# A nanobody against a gammaproteobacterial acyltransferase

The target is an acyltransferase from Gammaproteobacteria: MIGFFNQCLLKLKLFTKFRNKIHVGKNTFIHKNPTLIVRTTEKGKGLFIHDGVYIGREVNIHTASKIVISKNCVISDYVYISSMAHGIDPGKGPILSQQDTDKGEIVLGENVFVGFNAKILPGVILGDWTIVGAGAVVTKSFPGFCIVAGNPAKVIKKYNHDLHQWETNDVN

The starting nanobody, numbered sequentially along its chain: EVQLVESGGGLVQAGGSLRLSCAASGSISSLRIMGWYRQAPGKQRVVVASIVTDENIFYSNSVKGRFTISRDNAKNTVYLQMNSLKPEDTAVYYCWLLPSRATRYWGQGTQVTVSS

Modelled complex:
Amino acid sequence: MIGFFNQCLLKLKLFTKFRNKIHVGKNTFIHKNPTLIVRTTEKGKGLFIHDGVYIGREVNIHTASKIVISKNCVISDYVYISSMAHGIDPGKGPILSQQDTDKGEIVLGENVFVGFNAKILPGVILGDWTIVGAGAVVTKSFPGFCIVAGNPAKVIKKYNHDLHQWETNDVN
Amino acid sequence: EVQLVESGGGLVQAGGSLRLSCAASGSISSLRIMGWYRQAPGKQRVVVASIVTDENIFYSNSVKGRFTISRDNAKNTVYLQMNSLKPEDTAVYYCWLLPSRATRYWGQGTQVTVSS
Repeated sequence: MIGFFNQCLLKLKLFTKFRNKIHVGKNTFIHKNPTLIVRTTEKGKGLFIHDGVYIGREVNIHTASKIVISKNCVISDYVYISSMAHGIDPGKGPILSQQDTDKGEIVLGENVFVGFNAKILPGVILGDWTIVGAGAVVTKSFPGFCIVAGNPAKVIKKYNHDLHQWETNDVN
Repeated sequence: EVQLVESGGGLVQAGGSLRLSCAASGSISSLRIMGWYRQAPGKQRVVVASIVTDENIFYSNSVKGRFTISRDNAKNTVYLQMNSLKPEDTAVYYCWLLPSRATRYWGQGTQVTVSS
């Protein structure tokens, strides 16, 4: 009951601060000390936290291009998710003077698990049931039903629907 | 919004082939993940294949080696080439798209029937 009341207060503060920029769905939980930065230039909402999402302690979400966290995702403690894609061309002047690219959008499919202290970088799209190992740095997209780990993250397991189990992916 | 039109289903004898297509139309942002699920009679809908790029493809174990998923980004279309079809592949096949605009879209389904 007390945790539920604190959740309502946190969501109210988020709504007040980011009124037209953040969507928070039903049955969500956002733990202590989130850092939610929304710098999107698009009219309307830039960050979507859909129904049933759990967001752990000290999660940092830096929204420039759109970020979508689909239903029933679990974002563990100390996760960093950023859609900020700075221009990095040495021929175009200082980094902060360069235009952001518009290819930084992030989409997490349904039932994505992002492990403790993992990083999701700009432009990443994760299909349903992508499991991101603790401390992983996700630099590219994955089609779902896989466990990814490491820096940069690579597939280490794929789900076998016939046997209802995760199987080791043969690494080359 | 976005509409998905599946095609290519039908009746085929075991050992035969079919090619399913799913074309997306409407207000489309970048299409980053596309895929196929199927639902056999009396069973739950299950994943068949997903594709992000040609290098990032998932196949369920039951279809690996027999089915090939591909995409044509210029046409916003995903394909499923189904070879060496078995009666166990009989199902309604659904395409889906997860565009960067956040809303998952499902097709209406196309029936594939594999006779023995």

All structures and changes in binding described here come from prediction, not experiment.

## CDR1 and CDR3 near the target's I125 and V68

What does R32Y do in the nanobody's CDR1? It is predicted to be neutral, so the starting sequence remains the working design. R32 hydrogen-bonds to the backbone of the target's G123 and rests against I125, whereas tyrosine loses that bond and only grazes I125. The binder's A102 also loses its packing with the target's V68. Meanwhile, the binder's L31 settles against G123 and I125, which may offset these losses.

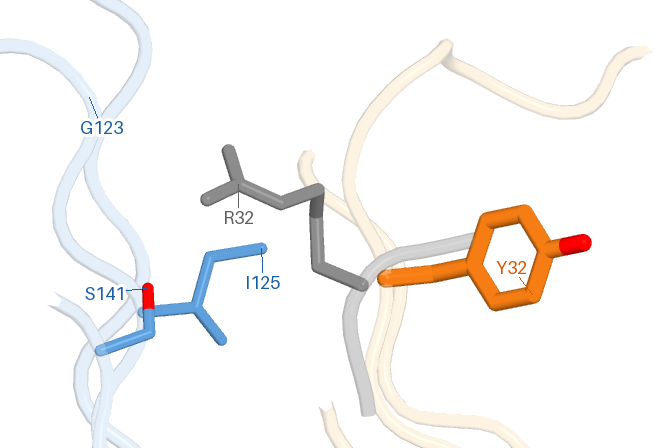
R32Y beside the target's G123, I125 and S141, with the old side chain in gray, the new one in orange and target residues in blue. These views use one predicted model apiece and draw its polar contacts as dashes; a bond that most other predictions lack is treated as absent in the text.

How does I33D+F58Y+A102L fare, with a mutation in each CDR? It underperforms badly in silico and is discarded. Beforehand, the binder's I33 lies against the target's I125, F58 against P143, F145 and H161, and A102 against V68. The variant has no reliable docked position, so its new contacts cannot be read. Placing a carboxylate against a hydrophobic side chain is a plausible cause, but the tyrosine hydroxyl or the bulkier leucine could also contribute.

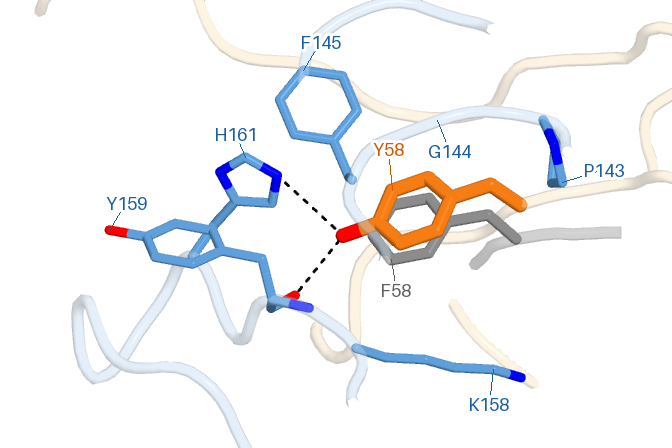
F58Y with the target's P143, F145, K158 and H161.

What about A102G alone, in CDR3? The modelled interface improves greatly, and this variant becomes the working design. Alanine's methyl group sits against the target's V68, while glycine merely brushes H50, V68 and S70. In CDR2, the binder's N56 gains packing with the target's S141. Since position 102 gives up contact, the benefit probably lies elsewhere: glycine takes less room and allows more backbone conformations, which may let the nanobody seat itself better.

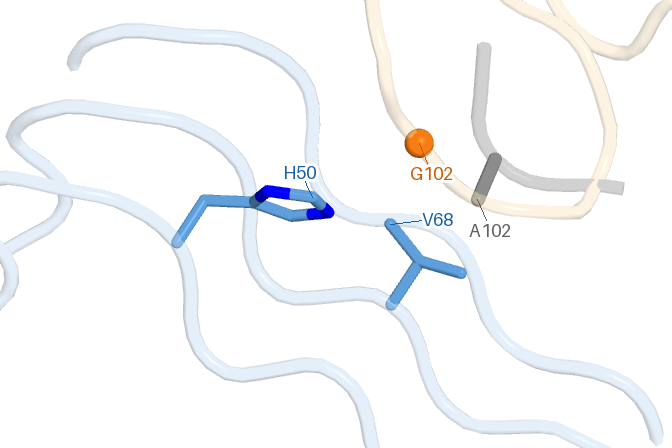
A102G next to the target's H50 and V68.

What follows from reversing a charge with R32D? The variant is predicted to bind much more weakly and is dropped. In the working design, R32 now forms a salt bridge with the target's E105 and leans on V107 and I125. Aspartate retains only a faint contact with I125. CDR2 shifts too, with the binder's S50 losing its hydrogen bond to the backbone of the target's P143. Since uncharged tyrosine was tolerated earlier, the likely trouble is a negative charge near E105 and a hydrophobic patch, more than the absence of arginine.

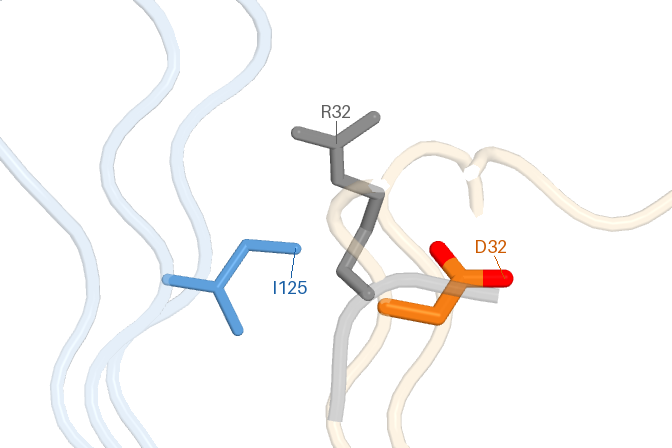
R32D near the target's I125, with the old binder laid onto the new pose.

Where does R32W+S100G+R101S lead? It outperforms the working design in silico, and all three mutations are carried forward. W32 gives up the salt bridge with the target's E105 and makes only light contact with I125. In CDR3, positions 100 and 101 skim the target both before and after. Elsewhere, the binder's L31 gains packing with the target's G123, and V52 moves from I125 to F142 and P143.

Removing R101 takes a positive charge away from the target's K66, which may help, but no single mutation can be credited. The variant does show that a salt bridge at position 32 is dispensable in this setting.

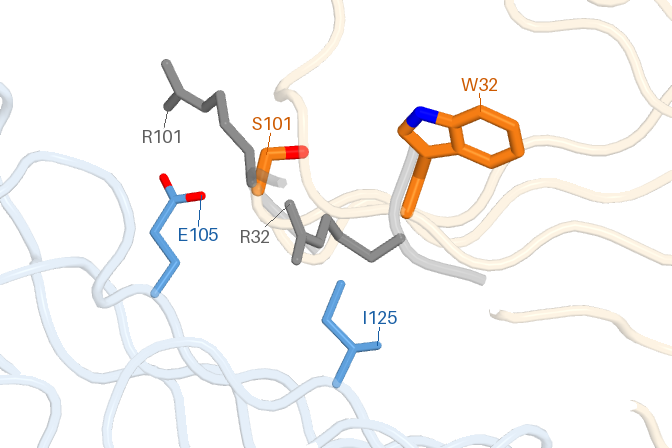
R32W and R101S with the target's E105 and I125, the old binder laid onto the new pose.

## The CDR3 tip and the start of CDR1

What happens with L31F+G100A+G102S? The modelled interface deteriorates sharply, and none of these mutations is kept. F31 loses leucine's contact with the target's G123 and just reaches I125. The slight contacts of position 100 move from the target's E105, V107 and I125 to K66 and V68, while S102 presses against H50. The binder's V52 comes away from the target's F142. Each mutation adds bulk, and two replace glycines, so crowding or a stiffer CDR3 could be responsible. Their separate effects are unknown.

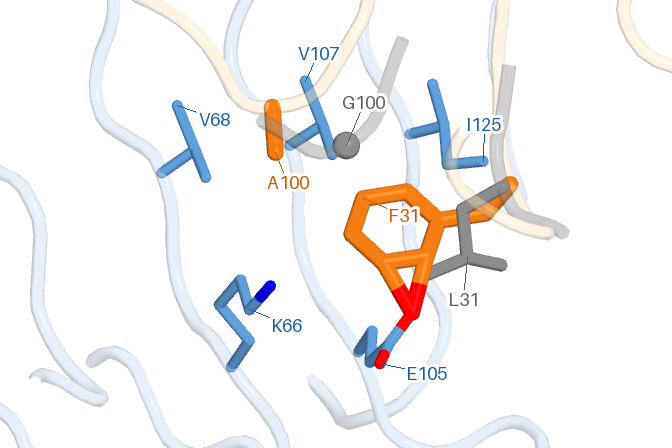
L31F and G100A among the target's K66, V68, E105, V107 and I125, with the old binder laid onto the new pose.

How does the nanobody respond to S29H+S50T+S101G? The combination is expected to hurt and is set aside. Positions 29 and 101 lose their light contacts with the target. In CDR2, S50 hydrogen-bonds to the backbone of the target's P143, but threonine hardly meets that residue. The binder's N61 gains a hydrogen bond to the target's E167, yet its K64 approaches the like-charged K158, and L31, V52 and L98 each lose some packing. These losses may outweigh the gains, though they cannot be assigned to one mutation.

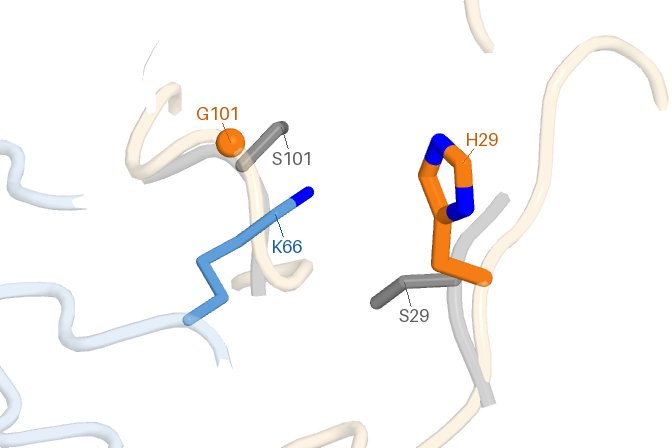
S29H and S101G, with the target's K66 drawn and the old binder laid onto the new pose.

What is the effect of G102Q? It is predicted to be strongly deleterious, so glycine stays. Glycine only skims the target's V68 and V107, whereas glutamine reaches F48, and the binder's R104 gains a salt bridge with the target's E110. However, the binder's L98 loses its packing with I125, and V52 with F142. A side chain at position 102 seems to gain local contact at the expense of the wider fit. This agrees with glycine's advantage over alanine and with the poor showing of the combinations containing leucine or serine here.

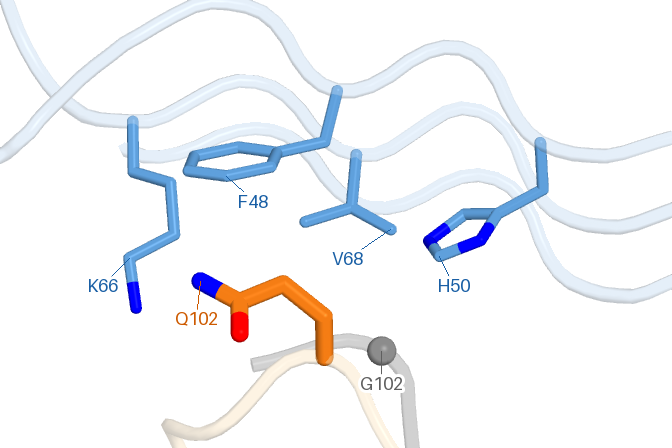
G102Q with the target's F48, H50, K66 and V68, the old binder laid onto the new pose.

And S29R, early in CDR1? This variant is predicted to bind more weakly and is not adopted. Serine lies at the fringe of the target's E105, while arginine forms a salt bridge with it, and no other contact changes. The contacts do not explain the result. In general, an exposed salt bridge may fail to repay the cost of displacing water and immobilizing a long side chain.

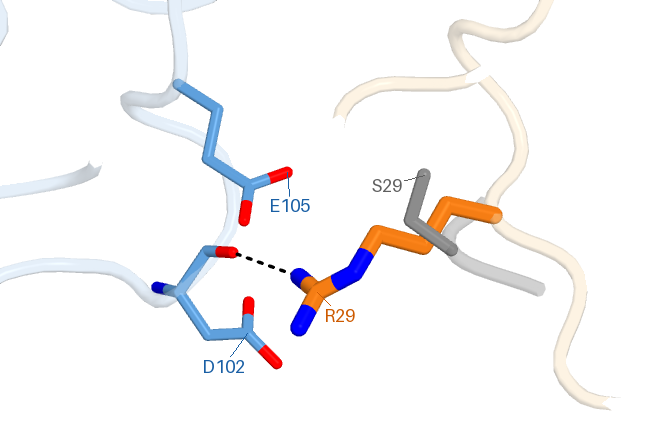
S29R near the target's D102 and E105.

What does S101N do at the CDR3 tip? It underperforms in silico, and serine is retained. Both residues lightly touch the target's K66, V68 and E105, and asparagine also grazes V107. So small a difference offers no clear explanation, although the larger amide may be harder to accommodate without a hydrogen-bonding partner on the target.

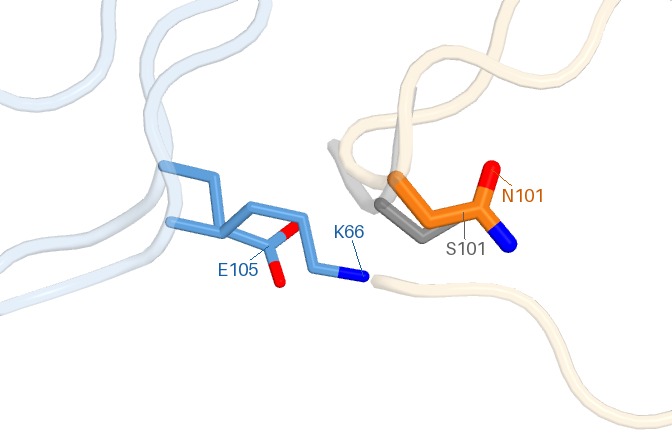
S101N beside the target's K66 and E105.

## CDR2 and the end of CDR3

What comes of lengthening a CDR2 side chain with N56Q? The modelled interface is essentially unchanged, and the working design keeps asparagine. N56 hydrogen-bonds to the backbone of the target's S141. Glutamine, longer by a methylene group, lies against P143 instead, while the binder's L31 loses contact with the target's G123. The new packing apparently makes up for what is lost, suggesting that this hydrogen bond is replaceable.

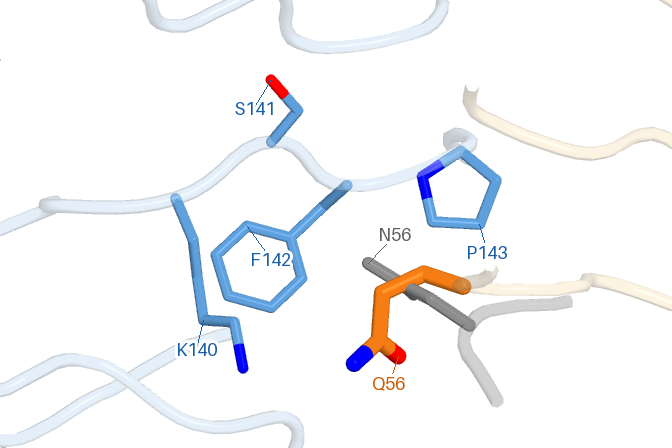
N56Q alongside the target's K140, S141, F142 and P143.

How does R104N affect the design? It is expected to hurt considerably and is rejected. R104 forms a salt bridge with the target's D128, which the shorter, uncharged asparagine scarcely reaches. The target's H161 also loses contact with the binder's F58 and meets V46 instead. Arginine's reach and charge probably help hold the nanobody in its orientation. Unlike the salt bridges to E105, this pairing appears to matter a great deal.

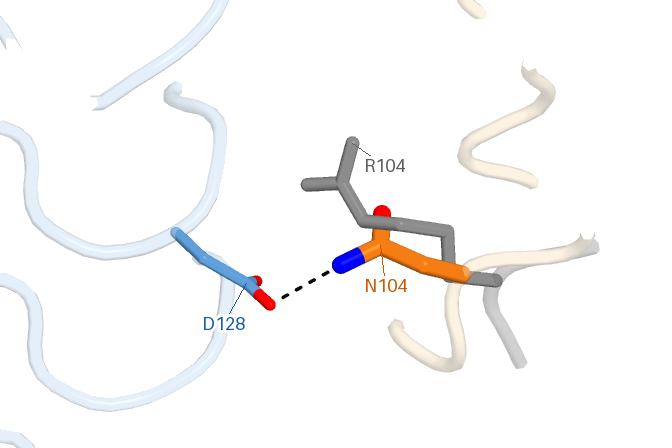
R104N opposite the target's D128, with the old binder laid onto the new pose.

## Around the target's I125 and G123

What results from I33K in CDR1? The mutation is predicted to be highly deleterious, and isoleucine stays. I33 nestles against the target's I125, but with lysine no dependable binding arrangement emerges. The likely reason is that a charged group is costly to bury against this nonpolar surface. The earlier combination containing I33D also lacked a settled position, which is consistent with neither charge being suitable.

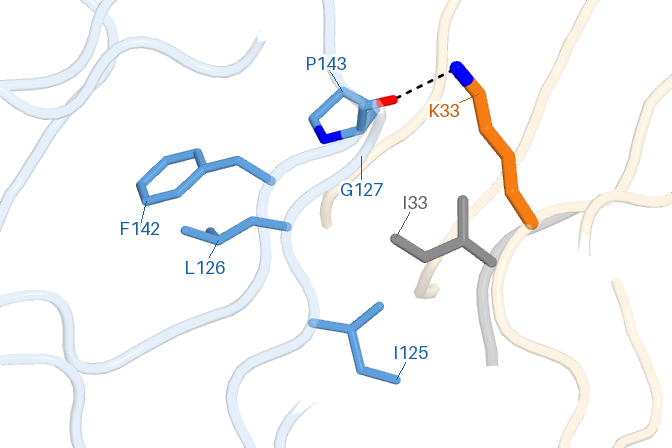
I33K with the target's I125, L126, G127, F142 and P143.

How does the CDR3 swap L98I, between isomers, turn out? The variant is predicted to bind far more weakly and is not kept. Leucine fits against the target's V107 and I125, while isoleucine keeps only marginal contact with V107. The binder's W32 gains a hydrogen bond to E105 and packing with E105 and V107, but L31 and V52 lose their contacts with the target's G123 and F142, respectively. Isoleucine branches closer to the backbone and probably cannot fill the same space, so shape seems to count as well as hydrophobicity.

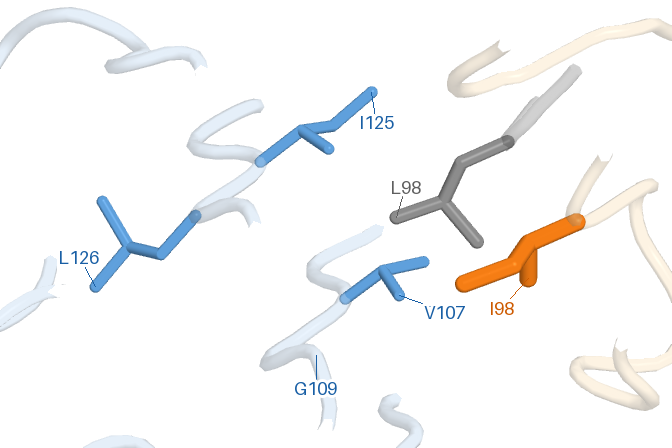
L98I with the target's V107, G109, I125 and L126.

What does L31N bring to CDR1? The modelled interface improves, and this variant becomes the working design. Leucine simply rests against the target's G123. Asparagine hydrogen-bonds to that residue's backbone, and its own backbone bonds to the target's S141. Packing is also gained between the binder's W32 and the target's I125, between I33 and P143, and between N56 and F142. Because glycine leaves its backbone accessible, a small amide plausibly suits this spot better than a hydrocarbon and helps seat the neighbouring residues.

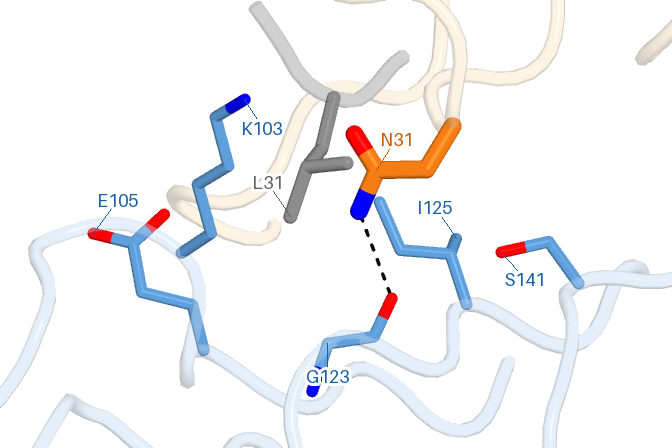
L31N among the target's K103, E105, G123, I125 and S141.

## The whole interface

The best design overall carries L31N+R32W+S100G+R101S+A102G. It far outperforms the starting nanobody in silico, and its interface is predicted with confidence.

Its sequence is: EVQLVESGGGLVQAGGSLRLSCAASGSISSNWIMGWYRQAPGKQRVVVASIVTDENIFYSNSVKGRFTISRDNAKNTVYLQMNSLKPEDTAVYYCWLLPGSGTRYWGQGTQVTVSS

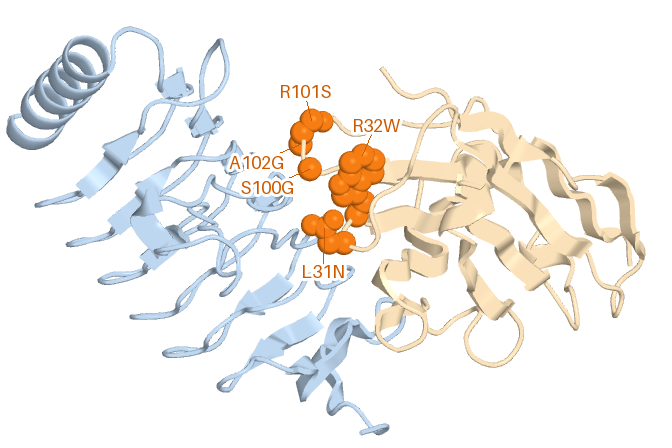
The final complex, with the target in pale blue, the binder in pale orange and side chains that differ from the start as orange spheres.

## What this target wants from a binder

The predictions favor well-fitted hydrophobic side chains around the target's V107, I125, L126 and P143, particularly the binder's I33 and L98. The binder's V47, V52 and F58 extend this packing across the target's F142, P143 and F145, though their individual contributions are untested.

Among polar contacts, the predictions favor R104 opposite the target's D128 and N31 against the G123 backbone. The binder's position 56 accepts either asparagine or glutamine, and position 32 tolerates an aromatic residue. At the CDR3 tip, the preference is for small residues, above all glycine at 102, accompanied in the best design by G100 and S101.

The predictions argue against charge at the binder's position 33, aspartate at 32, isoleucine at 98 and added bulk at 102. They also give no reason to pursue a salt bridge with the target's E105 for its own sake, since a new local contact need not improve the fit of the whole nanobody.